# Designing a nanobody against a DUF2630 family protein

The target was a DUF2630 family protein from Actinomycetes, possibly a single domain of it. The site was a helical surface mixing acidic side chains with hydrophobic patches.

Target sequence: MYAGRRSDPGRHEHLTVLLDEVHSARARLESARHDKRLAEQQALRQALLDALDAYADALAAAGVPLPHRLRSEIDLYRGLRGRG

Starting nanobody (VHH): EVQLVESGGGLVQPGGSLRLSCAASGFYFSHYWLSWVRQAPGKGLEWIGRIFASGKTLYNPSLKSLVTISRDNSKNTLYLQMNSLRAEDTATYYCARDSGSAAARFDGIGGMDYWGQGTTVTVSS

Folding the sequences together gives this model.
Amino acid sequence: MYAGRRSDPGRHEHLTVLLDEVHSARARLESARHDKRLAEQQALRQALLDALDAYADALAAAGVPLPHRLRSEIDLYRGLRGRG
Amino acid sequence: EVQLVESGGGLVQPGGSLRLSCAASGFYFSHYWLSWVRQAPGKGLEWIGRIFASGKTLYNPSLKSLVTISRDNSKNTLYLQMNSLRAEDTATYYCARDSGSAAARFDGIGGMDYWGQGTTVTVSS
Repeated sequence: MYAGRRSDPGRHEHLTVLLDEVHSARARLESARHDKRLAEQQALRQALLDALDAYADALAAAGVPLPHRLRSEIDLYRGLRGRG
Repeated sequence: EVQLVESGGGLVQPGGSLRLSCAASGFYFSHYWLSWVRQAPGKGLEWIGRIFASGKTLYNPSLKSLVTISRDNSKNTLYLQMNSLRAEDTATYYCARDSGSAAARFDGIGGMDYWGQGTTVTVSS
């Protein structure tokens, strides 16, 4: 059950943290790819997808449209997961 | 295999403080979000808060003033600091690997795929 109403300060903090997590997840995946750390790349792709999904869901809850580029990125990583 | 093991529970007097630890193994700890969750006797699960891979935290608003979550990636360990404990904080405390349902905001429990066995905290005079 949400306690927030209009522009709740917790909502702004939540969105900021989630966007930072998307950036962090992207950077960690790029680092693993650069260093050829193949074993952890699958986990890092999942981490990026989770961060993107969380941010997209938070934007939707705030009534903010999801940027097209992020929607495309989500669709890409969902396809890489395969069978669902 | 993924393992999470909580420790640090016990008996504490009202107004006291306690720090719980969660030792992790079997996965790339630094890449995952982690949460603390508690369950009071006879009650449902209550999400306490989440620490992200970046080290940033979000808390259940009703508990935010009482708790601090931290992680030490070099030790694969998650911590929960609790202060000003009261009888209603009596519960089993779990750490969980959180694959991230931040869309649920403050109920926070969706998306947790591995759980520890819990450590029991009893607040009693």

All structures were computed, and each substitution's effect was inferred from a structure predictor's scoring of the interface, with nothing measured. Numbering is sequential along each chain, not by an antibody scheme.

Initially, binder Trp33 and Phe52 covered the area around target Leu18 and Glu21, while binder Lys56 and Lys64 formed salt bridges to target Asp20 and Glu13, respectively. Each candidate was built on, and compared with, the incumbent, the best design so far.

## The aromatic center and CDR3 edge

Candidate 1 made A103S in CDR3, where the alanine had no lasting target contact. Predicted affinity was essentially unchanged, so the start remained the incumbent. The serine only grazed target Asp57, probably too lightly to matter.

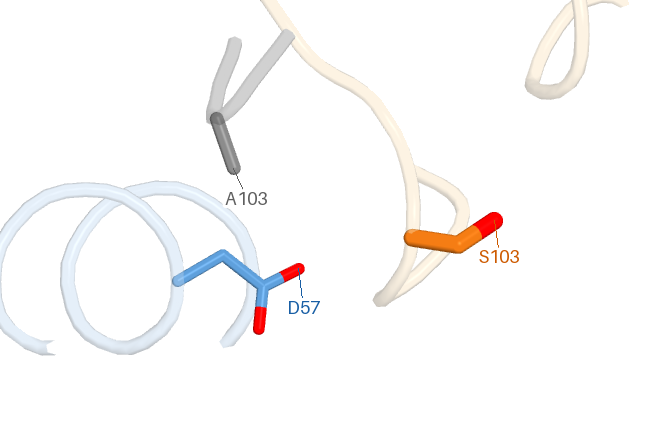
A103S is shown near target Asp57, with the old side chain gray, the new one orange and target residues blue. These views use one predicted model apiece and draw its polar contacts as dashes; the discussion ignores those that don't recur across predictions.

Candidate 2 paired W33Y with R105V. Binder Trp33 had rested against target Leu18, Glu21, Ala51 and Ala54, while Arg105 brushed target Tyr2 and His14. The result was a large predicted loss. The model could not place the binder reliably; tyrosine may have covered this patch less fully than tryptophan, but neither substitution was isolated.

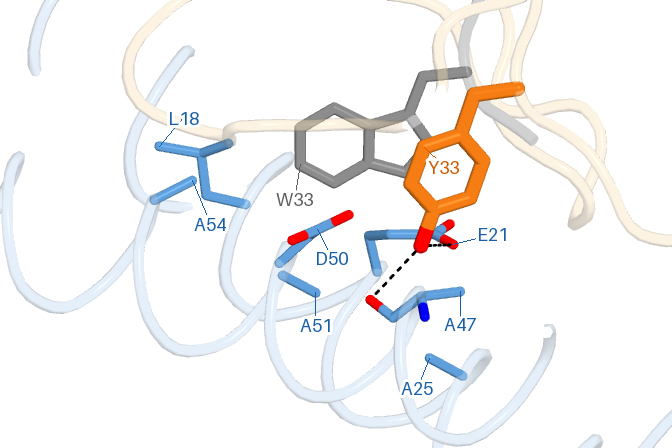
W33Y is shown among target Leu18, Glu21, Ala51 and Ala54.

Candidate 3 changed the same positions with W33L and R105L, adding L58Y where leucine had met target Glu13 and His14. It was far inferior by the score, with no dependable binding geometry. Loss of the broad indole ring was again a plausible, unproven cause.

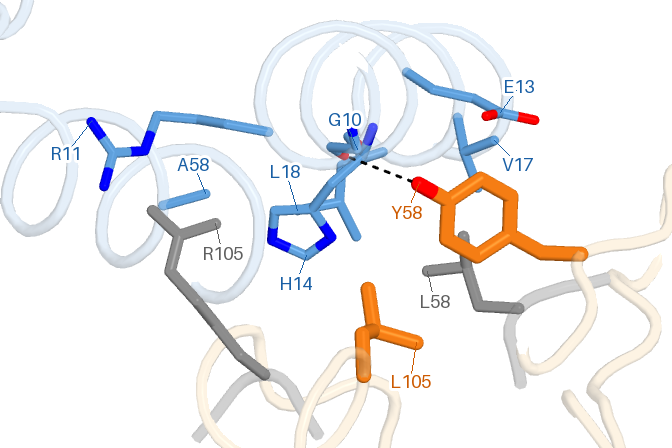
L58Y and R105L are shown with target Glu13, His14, Val17 and Leu18.

Candidate 4 combined F52L, L58S and A104W. Binder Phe52 had covered target Val17, Leu18 and Glu21, Leu58 had met target Glu13 and His14, and Ala104 had grazed target Tyr2. By the model, binding became much less likely. No clear pose emerged, perhaps because hydrophobic packing was thinned or the added tryptophan lacked room.

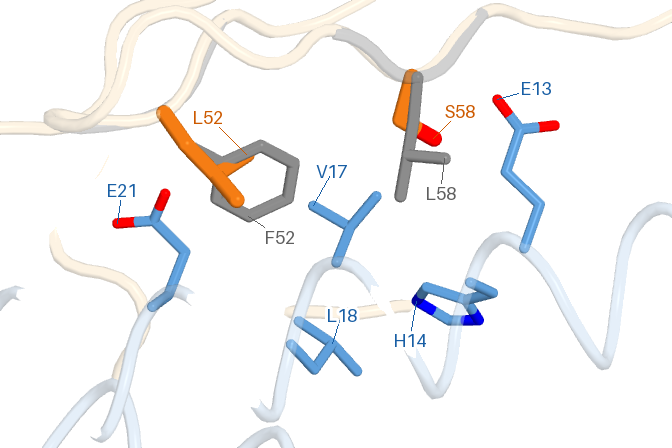
F52L and L58S are shown against target Glu13, His14, Val17, Leu18 and Glu21.

## The CDR2 turn and neighboring loops

Candidate 5 carried S30D, Y32W and S54G. Binder Ser30 had no regular partner, Tyr32 skimmed target Ala43, and Ser54 hydrogen-bonded to target Glu21 through backbone and side chain. Predicted affinity decreased sharply, and placement was uncertain. An added carboxylate near an acidic surface, extra bulk or a looser turn could each have contributed.

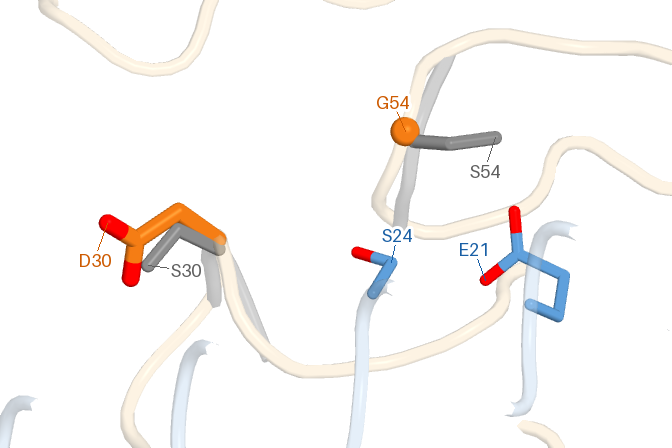
S54G and S30D are shown with target Glu21 and Ser24.

Candidate 6 made S54R alone, replacing the serine bonded to target Glu21. It was inferior by the score and gave no trustworthy pose. Although arginine complements glutamate in charge, it may have been too large for this turn.

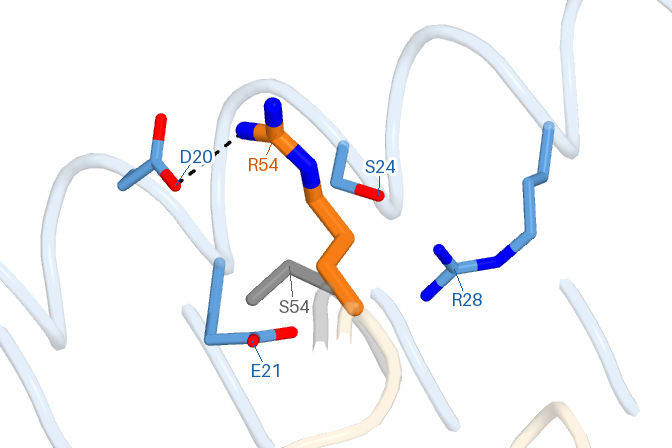
S54R is shown near target Asp20, Glu21, Ser24 and Arg28.

Candidate 7 introduced S99M in CDR3, where serine had lightly touched target Asp50. A predicted loss followed. The binder's position was unresolved, but a longer, nonpolar side chain plausibly fitted poorly beside that carboxylate.

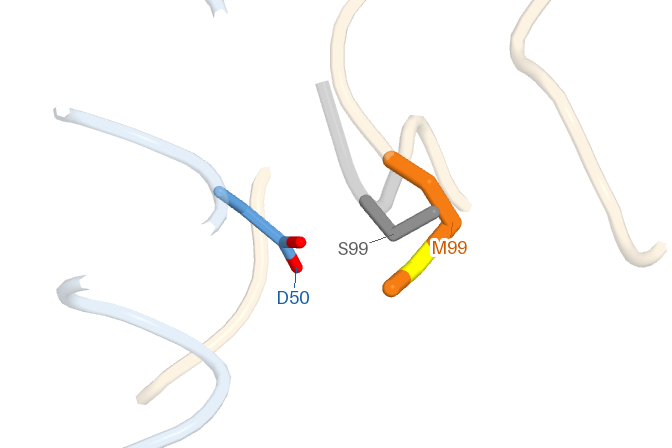
S99M is shown beside target Asp50.

Candidate 8 grouped S99Y, A103V and R105K. Binder Ser99 had grazed target Asp50, Ala103 had no stable contact, and Arg105 had brushed target Tyr2 and His14. This candidate was far less likely to bind, by the model, which found no convincing arrangement. Crowding at position 99 would agree with the methionine result, though the other substitutions could have mattered.

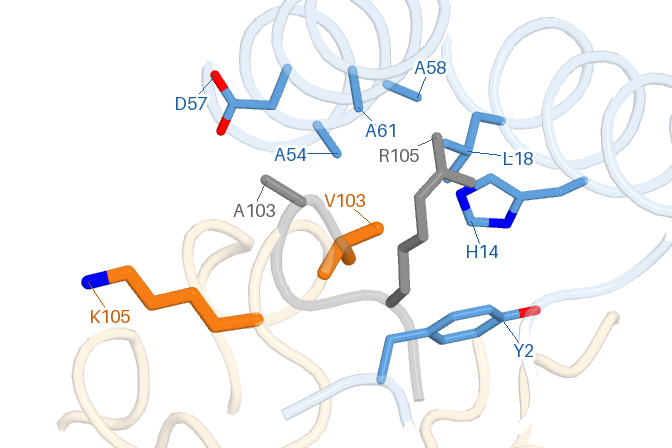
A103V and R105K are shown with target Tyr2, His14, Asp57 and Ala58.

Candidate 9 comprised Y28F, F52R and R105N. Binder Tyr28 had leaned on target Glu40, Phe52 on target Val17, Leu18 and Glu21, and Arg105 faintly on target Tyr2 and His14. The predicted loss was large, leaving no reliable contacts to inspect. Putting a charge against the hydrophobic valine and leucine was one likely cost.

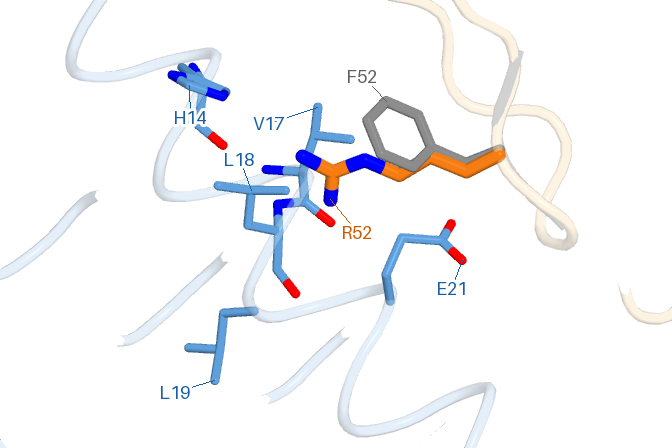
F52R is shown facing target Val17, Leu18 and Glu21.

Candidate 10 made T57I in CDR2, where threonine had just reached target Glu13. Predicted affinity increased, and this became the incumbent. The isoleucine had no persistent target contact, so the contacts did not explain the gain.

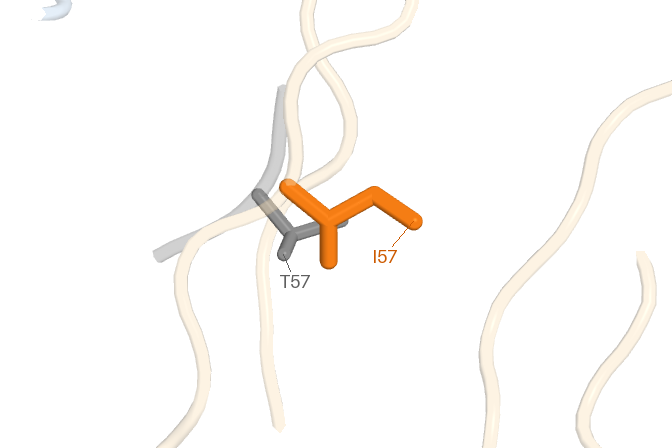
T57I is shown with no target residue close enough to draw.

Candidate 11 brought together S54A, K56A and F106Y. Binder Ser54 had bonded to target Glu21, Lys56 had lain against target Val17 and salt-bridged target Asp20, and Phe106 had rested on target His14. It was superior by the score, and all three substitutions were carried forward.

Binder Ala54 kept the backbone hydrogen bond to target Glu21, and binder Ala53 gained one. Binder Ala56 still touched target Val17, while Tyr106 added a hydrogen bond involving backbone to its packing against target His14. The serine hydroxyl and salt bridge were thus dispensable in this combination. Smaller side chains may have let the turn sit closer, but no single substitution could be credited.

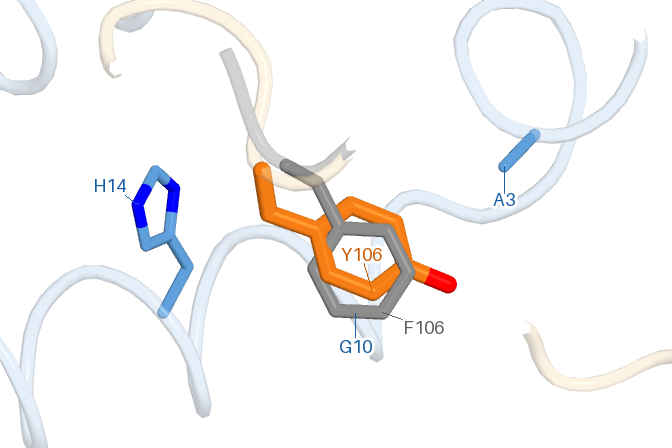
F106Y is shown with target Ala3, Gly10 and His14.

## The CDR1 and CDR3 flanks

Candidate 12 joined Y28P to S99E. Binder Tyr28 had by then lain along target Ala39, Glu40 and Ala43, with Ser99 still grazing target Asp50. Predicted affinity decreased steeply, and the model settled on no pose. Proline may have distorted CDR1 while removing aromatic packing, and glutamate may have been repelled by target Asp50.

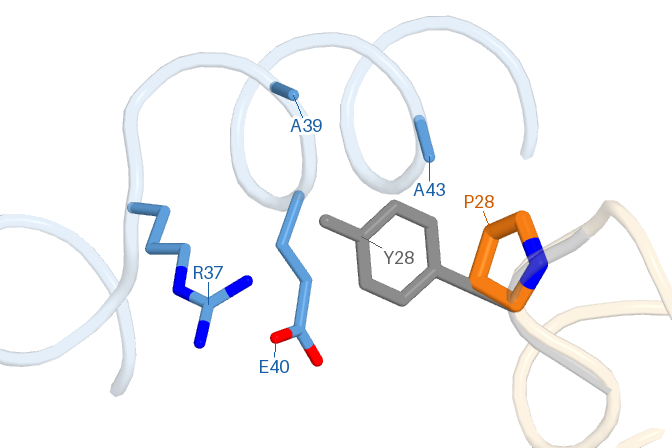
Y28P is shown beside target Arg37, Ala39, Glu40 and Ala43.

Candidate 13 contained H31L, A102G and A103S. Binder His31 had hydrogen-bonded to target Arg28 and Glu40 and pressed against target Glu40 and Leu44. Binder Ala102 had no steady partner, and Ala103 skimmed target His14. The set produced a predicted gain and became the incumbent.

Binder Leu31 nestled against target Arg28, Ala43 and Leu44, Gly102 made a backbone hydrogen bond to target Asp57, and Ser103 brushed target His14, Ala54 and Asp57. A103S alone had been neutral in the starting design, hinting that hydrophobic packing in CDR1 or glycine's backbone freedom mattered more.

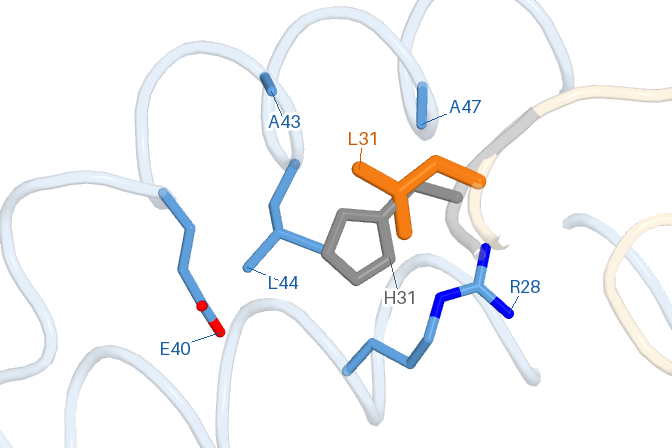
H31L is shown among target Arg28, Glu40, Ala43 and Leu44.

Candidate 14 made A53S, A104G and I109L. Binder Ala53 had a backbone hydrogen bond to target Glu21, Ala104 lightly touched target His14, Asp57, Ala58 and Ala61, and Ile109 had no consistent contact. It proved far inferior by the score.

Binder Ser53 added hydrogen bonds to target Glu21 and Arg28, and further contacts appeared at target Leu18 and Arg28. However, Gly104 grazed only target Asp57, and the backbone bonds from binder Gly102 to target Asp57 and binder Tyr106 to target His14 disappeared. A loosened CDR3 may have outweighed the additions.

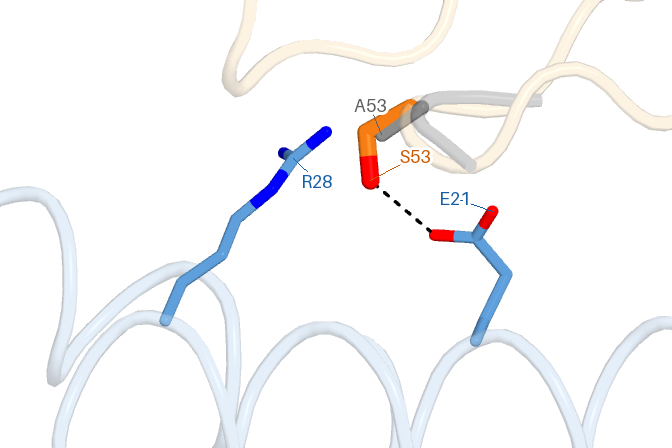
A53S is shown with target Glu21 and Arg28.

Candidate 15 tested R105S, where arginine had only skimmed target His14. The model rated binding about equally likely, and the incumbent stayed. Serine kept that faint touch, while binder Tyr28 gained packing with target Ala39 and Ala53 a backbone bond to target Arg28. The arginine appeared unnecessary here, suggesting that earlier losses involving it owed more to the accompanying substitutions.

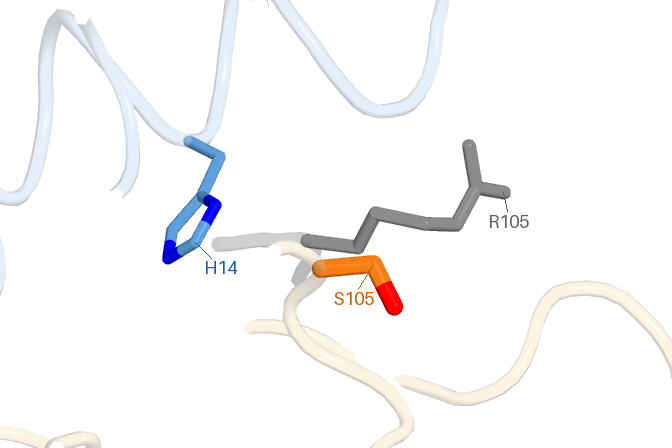
R105S is shown near target His14.

Candidate 16 paired F29L with D107Y, at binder positions that had both lacked sustained target contact. Predicted affinity increased, and both were kept. Binder Tyr107 settled against target His14, while Leu29 still had no regular partner.

The pose also shifted. Binder Trp33 exchanged target Leu18 for Asp50, Phe52 picked up target Leu18, and Ser30 gained a backbone bond to target Arg28. Binder Tyr28 lost its packing with target Ala43, as did Leu31 with target Leu44. Trading a carboxylate for an aromatic ring plausibly suited this acidic target, though F29L may have helped by reshaping CDR1.

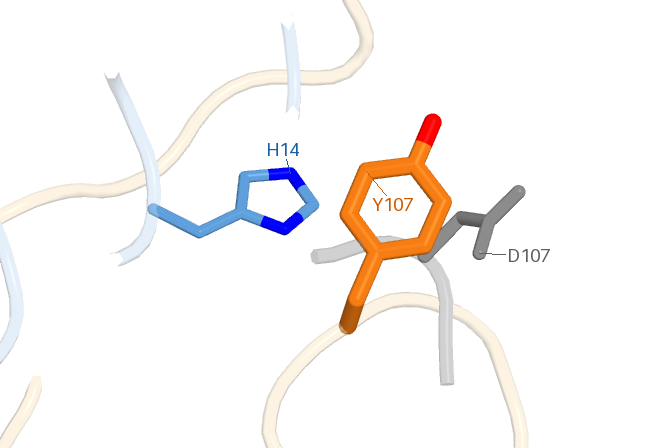
D107Y is shown beside target His14.

## The whole interface

Candidate 16 was the overall best, far superior to the start by the score, with a confidently predicted interface. It carried F29L, H31L, S54A, K56A, T57I, A102G, A103S, F106Y and D107Y.

Final sequence: EVQLVESGGGLVQPGGSLRLSCAASGFYLSLYWLSWVRQAPGKGLEWIGRIFAAGAILYNPSLKSLVTISRDNSKNTLYLQMNSLRAEDTATYYCARDSGSGSARYYGIGGMDYWGQGTTVTVSS

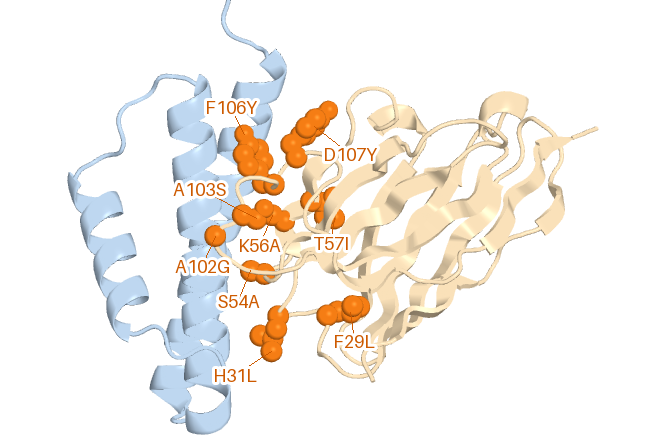
The final complex is shown with the target pale blue, the binder pale orange and side chains differing from the start as orange spheres.

The predictions favored an aromatic center, with binder Trp33 on target Asp50 and Ala54 and binder Phe52 on target Val17, Leu18 and Glu21. Beside it, they favored small residues at binder positions 53 to 56, making backbone hydrogen bonds to target Glu21. Around target His14, the preferred design placed Leu58, Tyr106 and Tyr107, with framework Lys64 paired to target Glu13. On the other flank, hydrophobic binder Leu31 met target Ala43. Binder Arg71 lay near target Arg28, a possible repulsion that went untested.

The predictions disfavored arginine at binder position 54 and methionine at 99, each tested alone. Combined substitutions also argued, less directly, against replacing binder Tyr28, Trp33, Phe52, Leu58 or Ala104, and against bulky or acidic residues at position 99.